The starting design was a nanobody of 115 residues, modelled against a ferric uptake regulator, a Fur family transcriptional regulator from Leeuwenhoekiella palythoae. It sat across the target's N-terminal helical region and nearby loops, touching them mainly through CDR1 and CDR3. All structures and binding outcomes here were computed, and none came from a measurement.

The target sequence: MNSSEHILLNSKLRPTAMRILIFSFLRKHRQALTITDIESEFQKVSRSTVLRTIKTFEKKGLIHAIIDDSKYLKYALNDPNQPEHQNHLHLNCLSCNHTYCMYNYTLPQISIPPRYHVKTTQILVKGICDICQIK

The starting nanobody: QVQLVESGGGLVQAGGSLRLSCAASGFTIKNRFMYWYRQAPGKEREWVAAISSDGGTTEYADSVKGRFTISRDNAKNTVYLQMNSLKPEDTAVYYCYVAWPFDYWGQGTQVTVSA

Folding the sequences together gives this model.
Amino acid sequence: MNSSEHILLNSKLRPTAMRILIFSFLRKHRQALTITDIESEFQKVSRSTVLRTIKTFEKKGLIHAIIDDSKYLKYALNDPNQPEHQNHLHLNCLSCNHTYCMYNYTLPQISIPPRYHVKTTQILVKGICDICQIK
Amino acid sequence: QVQLVESGGGLVQAGGSLRLSCAASGFTIKNRFMYWYRQAPGKEREWVAAISSDGGTTEYADSVKGRFTISRDNAKNTVYLQMNSLKPEDTAVYYCYVAWPFDYWGQGTQVTVSA
């Protein structure tokens, strides 16, 4: 039995083999992944299939895109207990260039002039990740 | 930090019963599927049971259907496994597991069923 299958069904997605494989791969890695990272894992899957699958996951609220200083978008899992308006803290590691979504962290309160209606806040922190600190 | 702590394991005679508990901390089990797995000596870890986020759907491995019941108490942030009609083949370390966002495993609790 596959836990990715349950998550996909709960999100009203038919759990095709491709969706299970790609979603399971995303769940396997703590760092956010590029489309190229996903393509590299699956030999016979076209880039267009990967892109379509990722867009479907994003539309269903399973993942979100991260823009760090790198050339390509990265994608990270959403926590179902942190609604879409949740603030996201992301760490970009200067040593390995991986980007991590920091779950279960409280973001600092940021003062925005009252005339603006804030929908989301994302904070990118640059530093050295726990794995690279050990090396 | 995210933790799953199993309890309630022990030694029991065949035909007996045990109730396992899995207390979660550092996250809420609400809105998440919760799972029990087990690992017998020298074998791969195998799935035992799953329960949906609201408790409305339960699933069981064929080897435990009709004998084991998974349940949850979201207010206590706890998942249970009621094990009845235990057999020596049920001897294993039992693990609580959650899959979202990443894989989190408990430390396990030993269940030993003597003939």

Residues are numbered sequentially along each chain, without an antibody scheme. In CDR3, the binder's Trp100, Pro101 and Phe102 lay on a largely hydrophobic patch that included the target's Ile7, Leu62, Leu77 and Tyr103, while binder Asp103 formed a salt bridge with target Arg27. The binder's Phe33, Tyr35 and Glu59 gathered around the target's helical His6, and the early part of CDR1 followed the target loop from Asp79 to Asn81. Each round mutated the best design so far.

Round one changed arginine 32 to glycine in CDR1, and the variant ranked lower than the start. The arginine had formed a salt bridge with target Asp79 and rested against Pro80. With glycine, the nanobody could not be placed reliably, perhaps because those contacts were removed or the loop became more flexible.

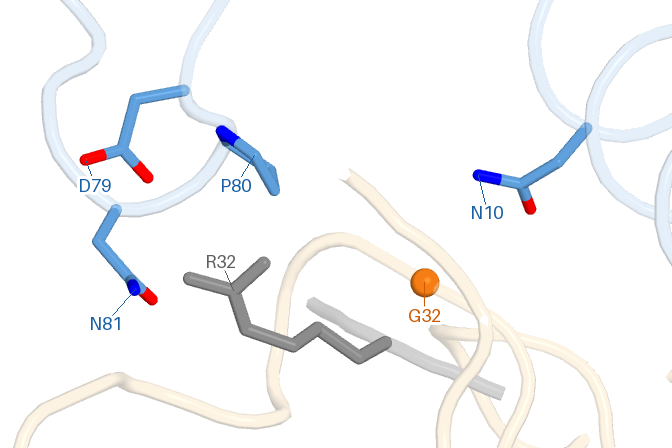
Arginine 32 to glycine, with the old side chain in gray, the new residue in orange, and target Asp79, Pro80 and Asn81 in blue. Here and below, any dashes link polar atoms that lie close in one sampled model; the discussion ignores those that don't recur across predictions.

Round two paired alanine 50 to valine in CDR2 with tyrosine 97 to valine in CDR3, and scored below the start. Ala50 had only grazed target His6, whereas Tyr97 had hydrogen-bonded to target Ser3 and Arg27. A valine side chain cannot make those bonds, but no dependable complex emerged, and either mutation could have been responsible.

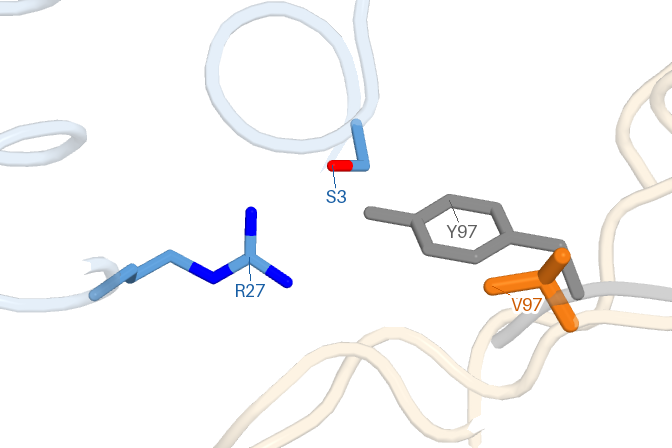
Tyrosine 97 to valine, beside target Ser3 and Arg27.

In round three, tyrosine 97 to histidine and phenylalanine 102 to glutamine were together predicted to weaken binding. Phe102 had lain against the target's His29, Arg30, Leu77 and Tyr103. The new arrangement was uncertain, though glutamine plausibly covered that surface less well, and histidine may have been too short to reach the tyrosine's partners.

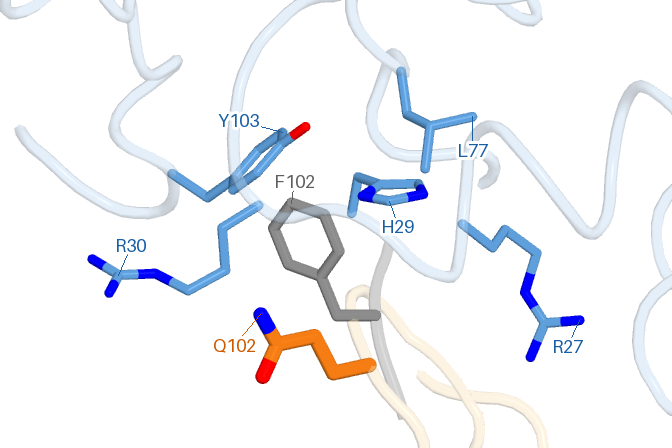
Phenylalanine 102 to glutamine, with target His29, Arg30, Leu77 and Tyr103.

Round four tried proline 101 to lysine in CDR3. By the model, this variant was far less likely to bind. Proline had nestled against target Leu77 and Tyr103, and with lysine there was no convincing fit. A flexible, charged residue probably suited that patch poorly, and it also gave up proline's restraint on the backbone.

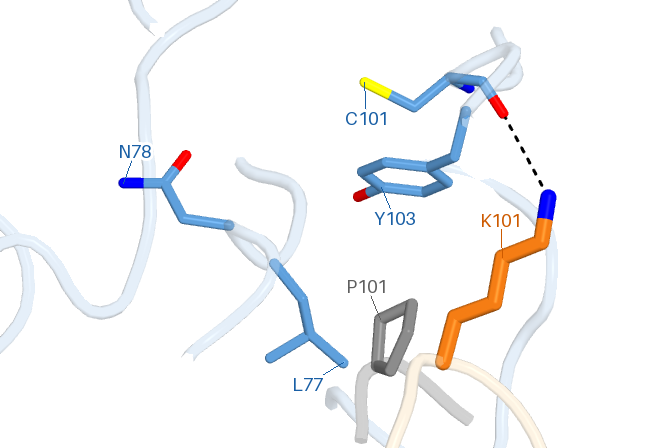
Proline 101 to lysine, near target Leu77, Asn78 and Tyr103.

Round five combined asparagine 31 to threonine and tyrosine 35 to histidine in CDR1 with tyrosine 104 to phenylalanine in CDR3. It ranked far below the start, with no settled position on the target. Asn31 had hydrogen-bonded to target Asn81, and Tyr104 had merely brushed target Arg30. Tyr35 seemed to have the most to lose, having touched target Met1, Ser3 and His6 and hydrogen-bonded to that histidine, but its share could not be separated.

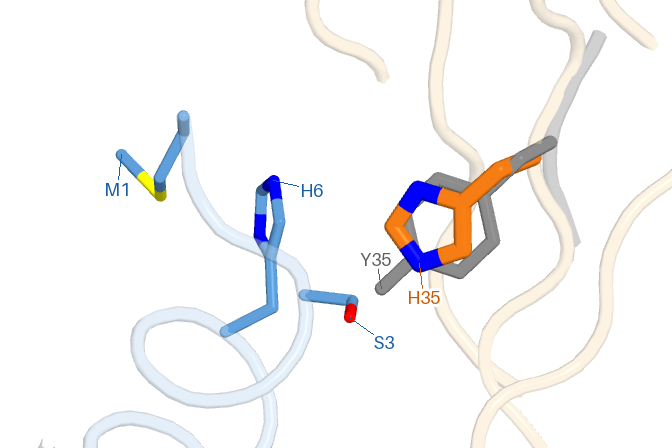
Tyrosine 35 to histidine, facing target Met1, Ser3 and His6.

Round six made arginine 32 to leucine and phenylalanine 102 to aspartate, and scored about level with the start, which remained the best design so far. Leucine kept the contact with target Pro80 without the salt bridge, and aspartate found no steady partner. Elsewhere the binder lost contacts with target Ser3, Leu77 and Asn81, while its Asn31 backbone and Ser53 gained hydrogen bonds to target Asn10. Those gains may have offset the losses.

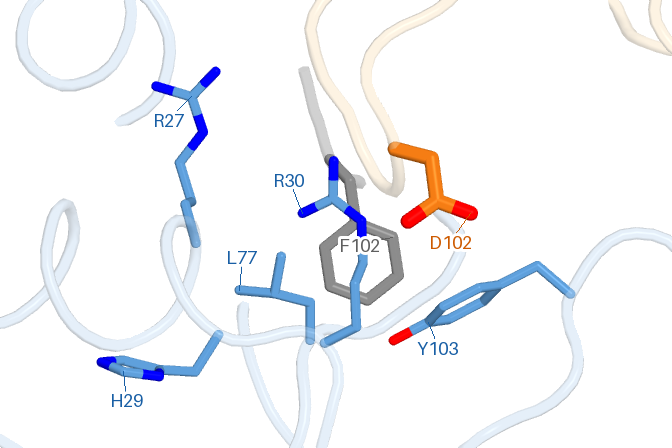
Phenylalanine 102 to aspartate, with target His29, Arg30, Leu77 and Tyr103.

Round seven, tyrosine 35 to aspartate with proline 101 to tyrosine, was far inferior by the score. It altered the binder's contacts with both target His6 and the Leu77 patch, and gave no trustworthy structure. A short, charged side chain at the first site or extra bulk at the second could have been the cause.

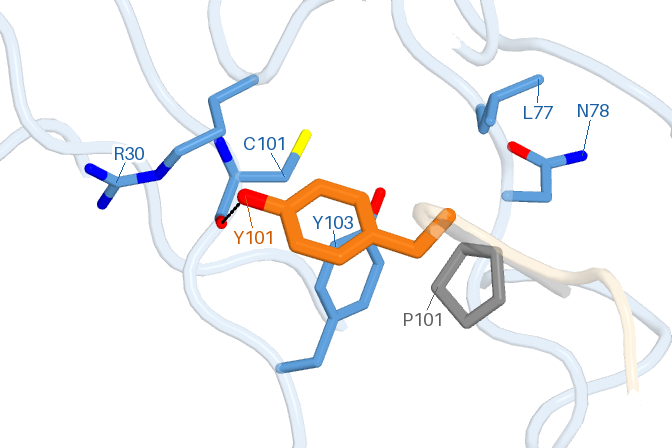
Proline 101 to tyrosine, near target Arg30, Leu77 and Tyr103.

In round eight came tyrosine 35 to threonine and tryptophan 100 to leucine, a pair predicted to weaken binding greatly. Trp100 had fitted among target Ile7, Leu62 and Pro80 and hydrogen-bonded to the backbone of Asn78. The variant's placement was unresolved, but both replacements were smaller and may have left gaps, and leucine's side chain cannot donate a hydrogen bond.

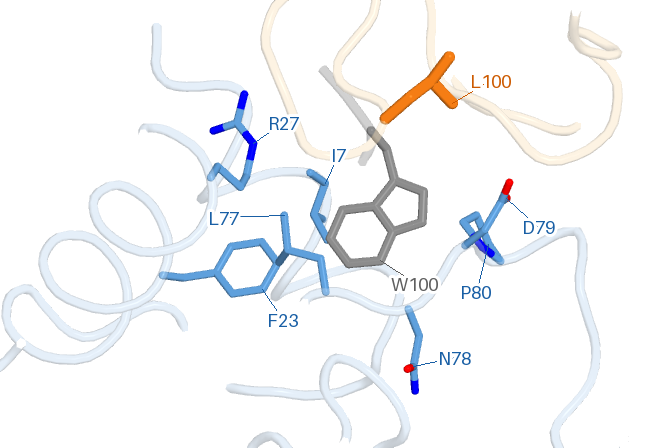
Tryptophan 100 to leucine, laid onto the earlier design's pose, among target Ile7, Phe23, Asn78 and Pro80.

Round nine changed phenylalanine 33 to asparagine and alanine 99 to tryptophan, and ranked lower than the start. Phe33 had leaned on target His6 and Asn10, while the backbone of Ala99 had bonded to target Arg27. Without a reliable new structure, lost packing in CDR1 and crowding in CDR3 both remained guesses.

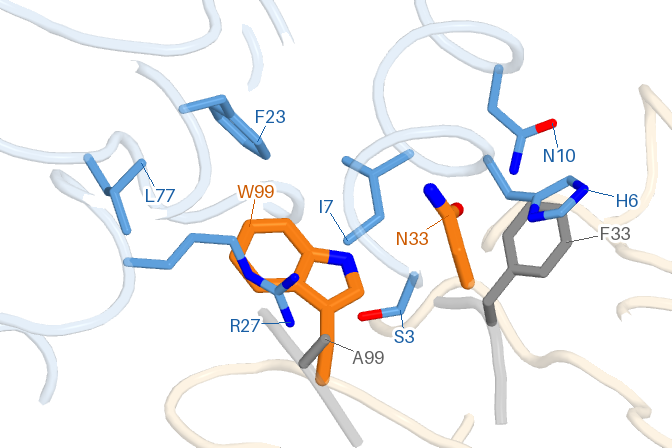
Alanine 99 to tryptophan and phenylalanine 33 to asparagine, with target His6, Asn10, Phe23 and Arg27.

Round ten made three CDR1 mutations: phenylalanine 27 to tyrosine, arginine 32 to asparagine and phenylalanine 33 to tyrosine. The variant scored above the start and became the best design so far. Where Phe27 had made no lasting contact, Tyr27 hydrogen-bonded to target Asp79 and Asn81 and touched Asn104. Asn32 traded the arginine's contacts for a hydrogen bond to target Asn81, and Tyr33 kept the phenylalanine's partners. The binder's Asn31 backbone also bonded to Asn81, while its Tyr97 let go of target Ser3. A closer match to the polar target loop was a plausible explanation, though no single mutation could take the credit.

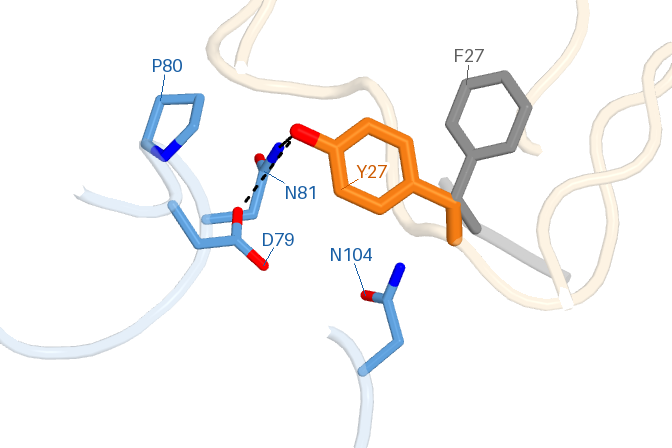
Phenylalanine 27 to tyrosine, beside target Asp79, Pro80, Asn81 and Asn104.

Round eleven took that design and changed tyrosine 35 to phenylalanine, which ranked far lower. The mutation kept the ring that had met target Ser3 and His6 and removed only the hydroxyl, yet no credible complex remained. This suggested that the hydrogen bond to His6 mattered a great deal, in keeping with the earlier variants at this position.

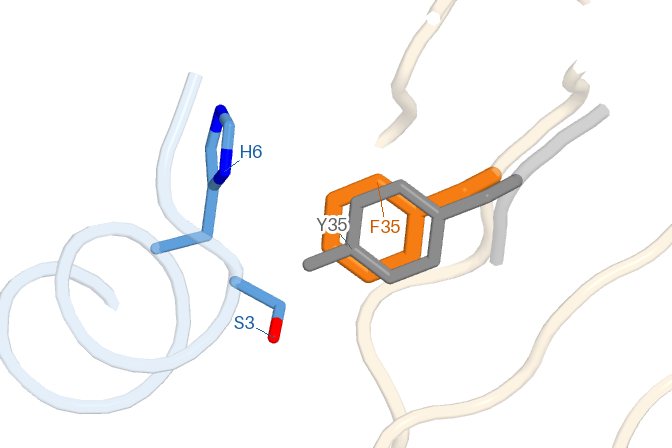
Tyrosine 35 to phenylalanine, facing target Ser3 and His6.

Round twelve, asparagine 32 to histidine, left the nanobody much less likely to bind, by the model. Asn32 had bonded to target Asn81, and the variant had no clear binding position. Histidine can also form hydrogen bonds, so the trouble may have been the shape of its rigid ring beside the loop.

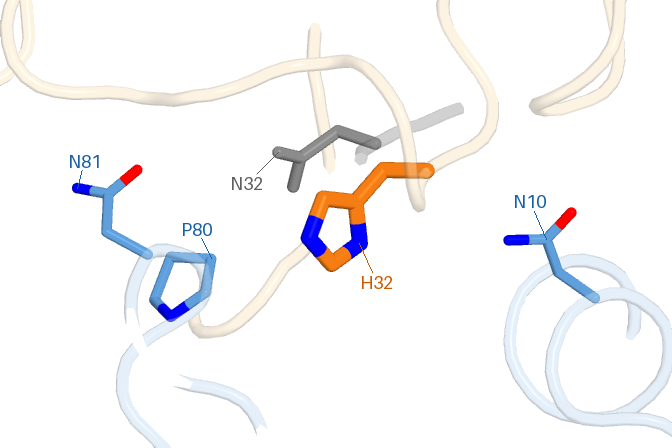
Asparagine 32 to histidine, near target Asn10, Pro80 and Asn81.

Round thirteen joined lysine 30 to arginine with asparagine 32 to leucine, both in CDR1, and was inferior by the score. Leucine rested on target Pro80, but binder positions 27, 30, 31 and 32 lost hydrogen bonds to target Asn81, with Tyr27 lying against it instead. Binder Trp100 also lost a contact with target Phe23. Leucine had been tolerated in round six, so its effect may have depended on the residue it replaced and the mutation that came with it.

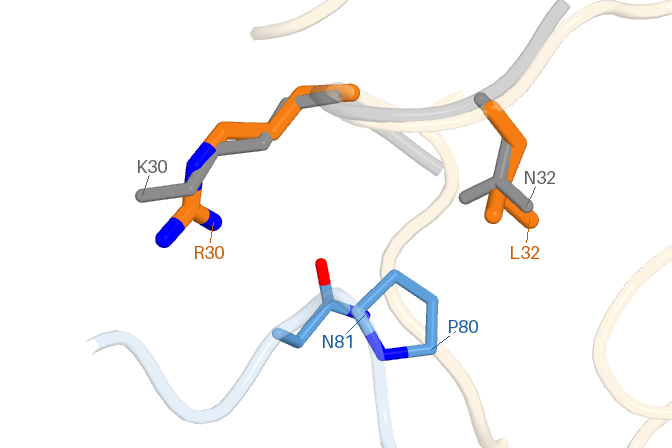
Asparagine 32 to leucine and lysine 30 to arginine, alongside target Pro80 and Asn81.

Round fourteen tried tryptophan 100 to tyrosine in CDR3. It was predicted to strengthen binding and was carried forward. Tyrosine preserved the packing against target Ile7, Phe23, Leu62 and Pro80 and the bond to the Asn78 backbone, and it added a hydrogen bond to the backbone of Leu62. An aromatic ring with a polar tip apparently suited a hydrophobic pocket edged by backbone groups. Elsewhere, binder Pro101 gained contact with target Pro80 and the backbone of binder Gly26 bonded to target Asn81, while the binder's Tyr27 and Lys30 lost their hydrogen bonds to that loop.

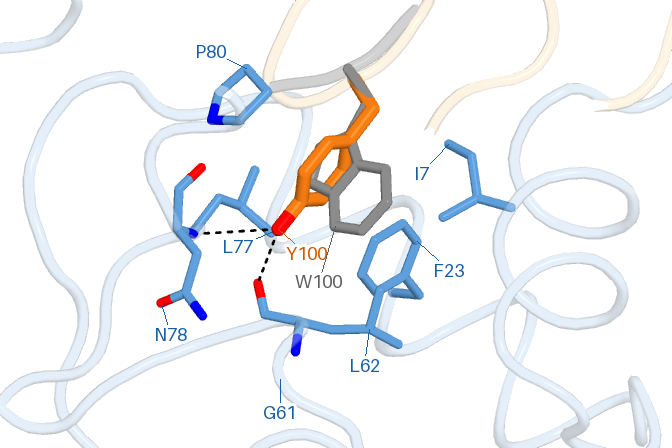
Tryptophan 100 to tyrosine, among target Ile7, Phe23, Leu62, Asn78 and Pro80.

Round fifteen combined threonine 28 to valine and tyrosine 33 to valine in CDR1. The pair ranked higher, and both were kept. Val28 retained the backbone bond to target Asn81 and replaced threonine's side-chain hydrogen bond with packing. Val33 touched target His6 and Asn10 as tyrosine had, so a ring seemed unnecessary there. These modest contact changes did not explain the gain.

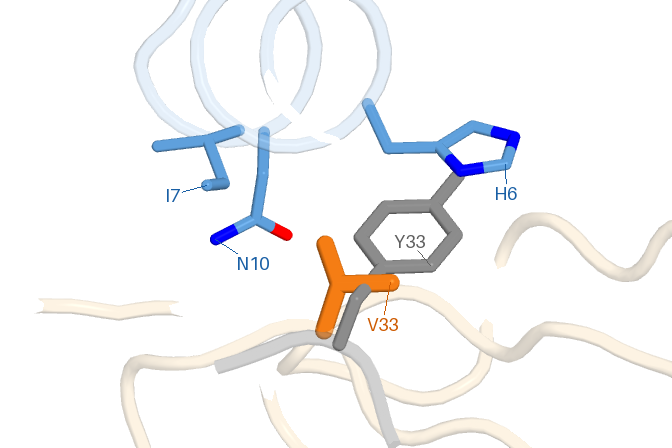
Tyrosine 33 to valine, beside target His6, Ile7 and Asn10.

In round sixteen, tyrosine 35 to lysine and tyrosine 100 to tryptophan scored far below the best design so far, and the nanobody could not be positioned with confidence. The tyrosines had hydrogen-bonded to target His6 and to the Leu62 and Asn78 backbones, respectively. Since tryptophan had served in earlier designs, lysine was the likelier main cause, although it was not tested alone.

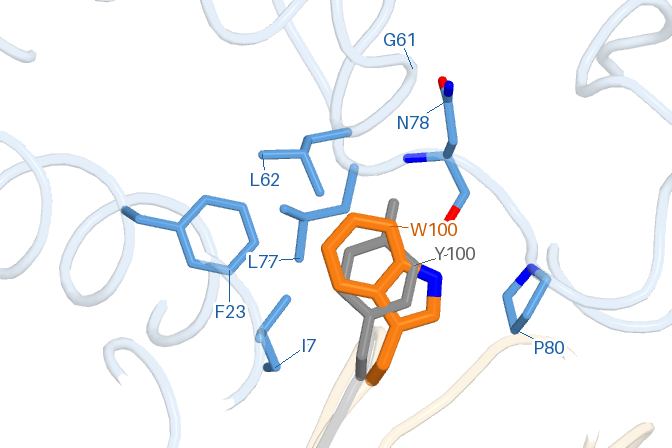
Tyrosine 100 to tryptophan, among target Ile7, Phe23, Leu62, Leu77 and Asn78.

Round seventeen made asparagine 31 to glycine, tyrosine 100 to arginine and proline 101 to phenylalanine. By the score it was far inferior, and its geometry was unreliable. The Asn31 backbone had bonded to target Asn10, Tyr100 had occupied its pocket, and Pro101 had met target Leu77, Pro80 and Tyr103. Charge in the pocket, bulk beside it and looser loops could each have contributed.

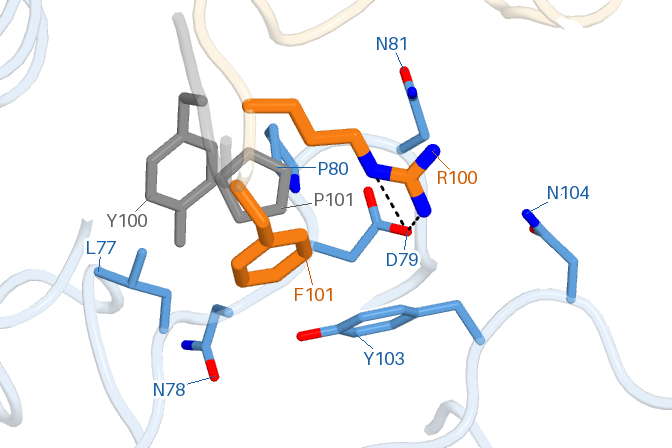
Tyrosine 100 to arginine and proline 101 to phenylalanine, with target Leu77, Asn78, Pro80 and Tyr103.

The best design overall came from round fifteen. It differed from the start at Tyr27, Val28, Asn32, Val33 and Tyr100 and ranked far higher, with an interface predicted at moderate confidence.

Its sequence: QVQLVESGGGLVQAGGSLRLSCAASGYVIKNNVMYWYRQAPGKEREWVAAISSDGGTTEYADSVKGRFTISRDNAKNTVYLQMNSLKPEDTAVYYCYVAYPFDYWGQGTQVTVSA

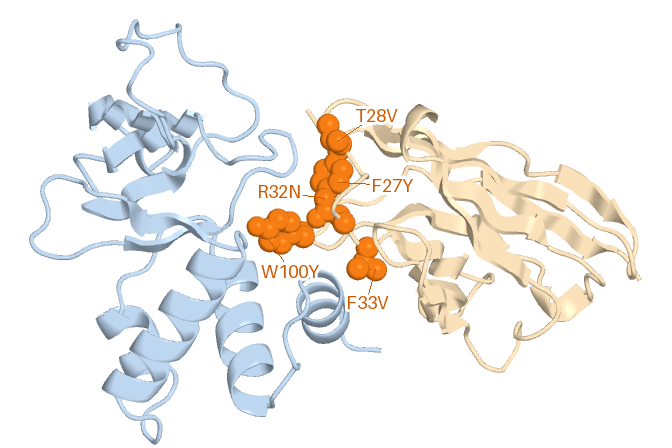
The whole final complex, with the target in pale blue, the binder in pale orange, and side chains that differ from the start as orange spheres.

What did this target want from a binder? The predictions favored two tyrosines above all, each supported by a single-mutation comparison: one at binder position 35, hydrogen-bonding to target His6, and one at 100, packing among target Ile7, Phe23, Leu62 and Leu77 while bonding to the backbone. They also favored proline at 101 against target Leu77 and Tyr103. In CDR1, the preferred combination offered backbone hydrogen bonds to target Asn81 and Asn10, with tyrosine at 27, asparagine at 32 and compact valines at 28 and 33. The binder's Ser53, Glu59 and Asp103 supplied polar partners for target Asn10, His6 and Arg27, respectively, though they were never varied, and its Phe102 added packing that proved replaceable in one pairing.

The predictions disfavored glycine or histidine at binder position 32, and the combinations that replaced Tyr97, enlarged Ala99 or put leucine or arginine at 100. Most consistently, they went against every variant that replaced the binder's Pro101 or Tyr35, even when all that was removed was the tyrosine's hydroxyl.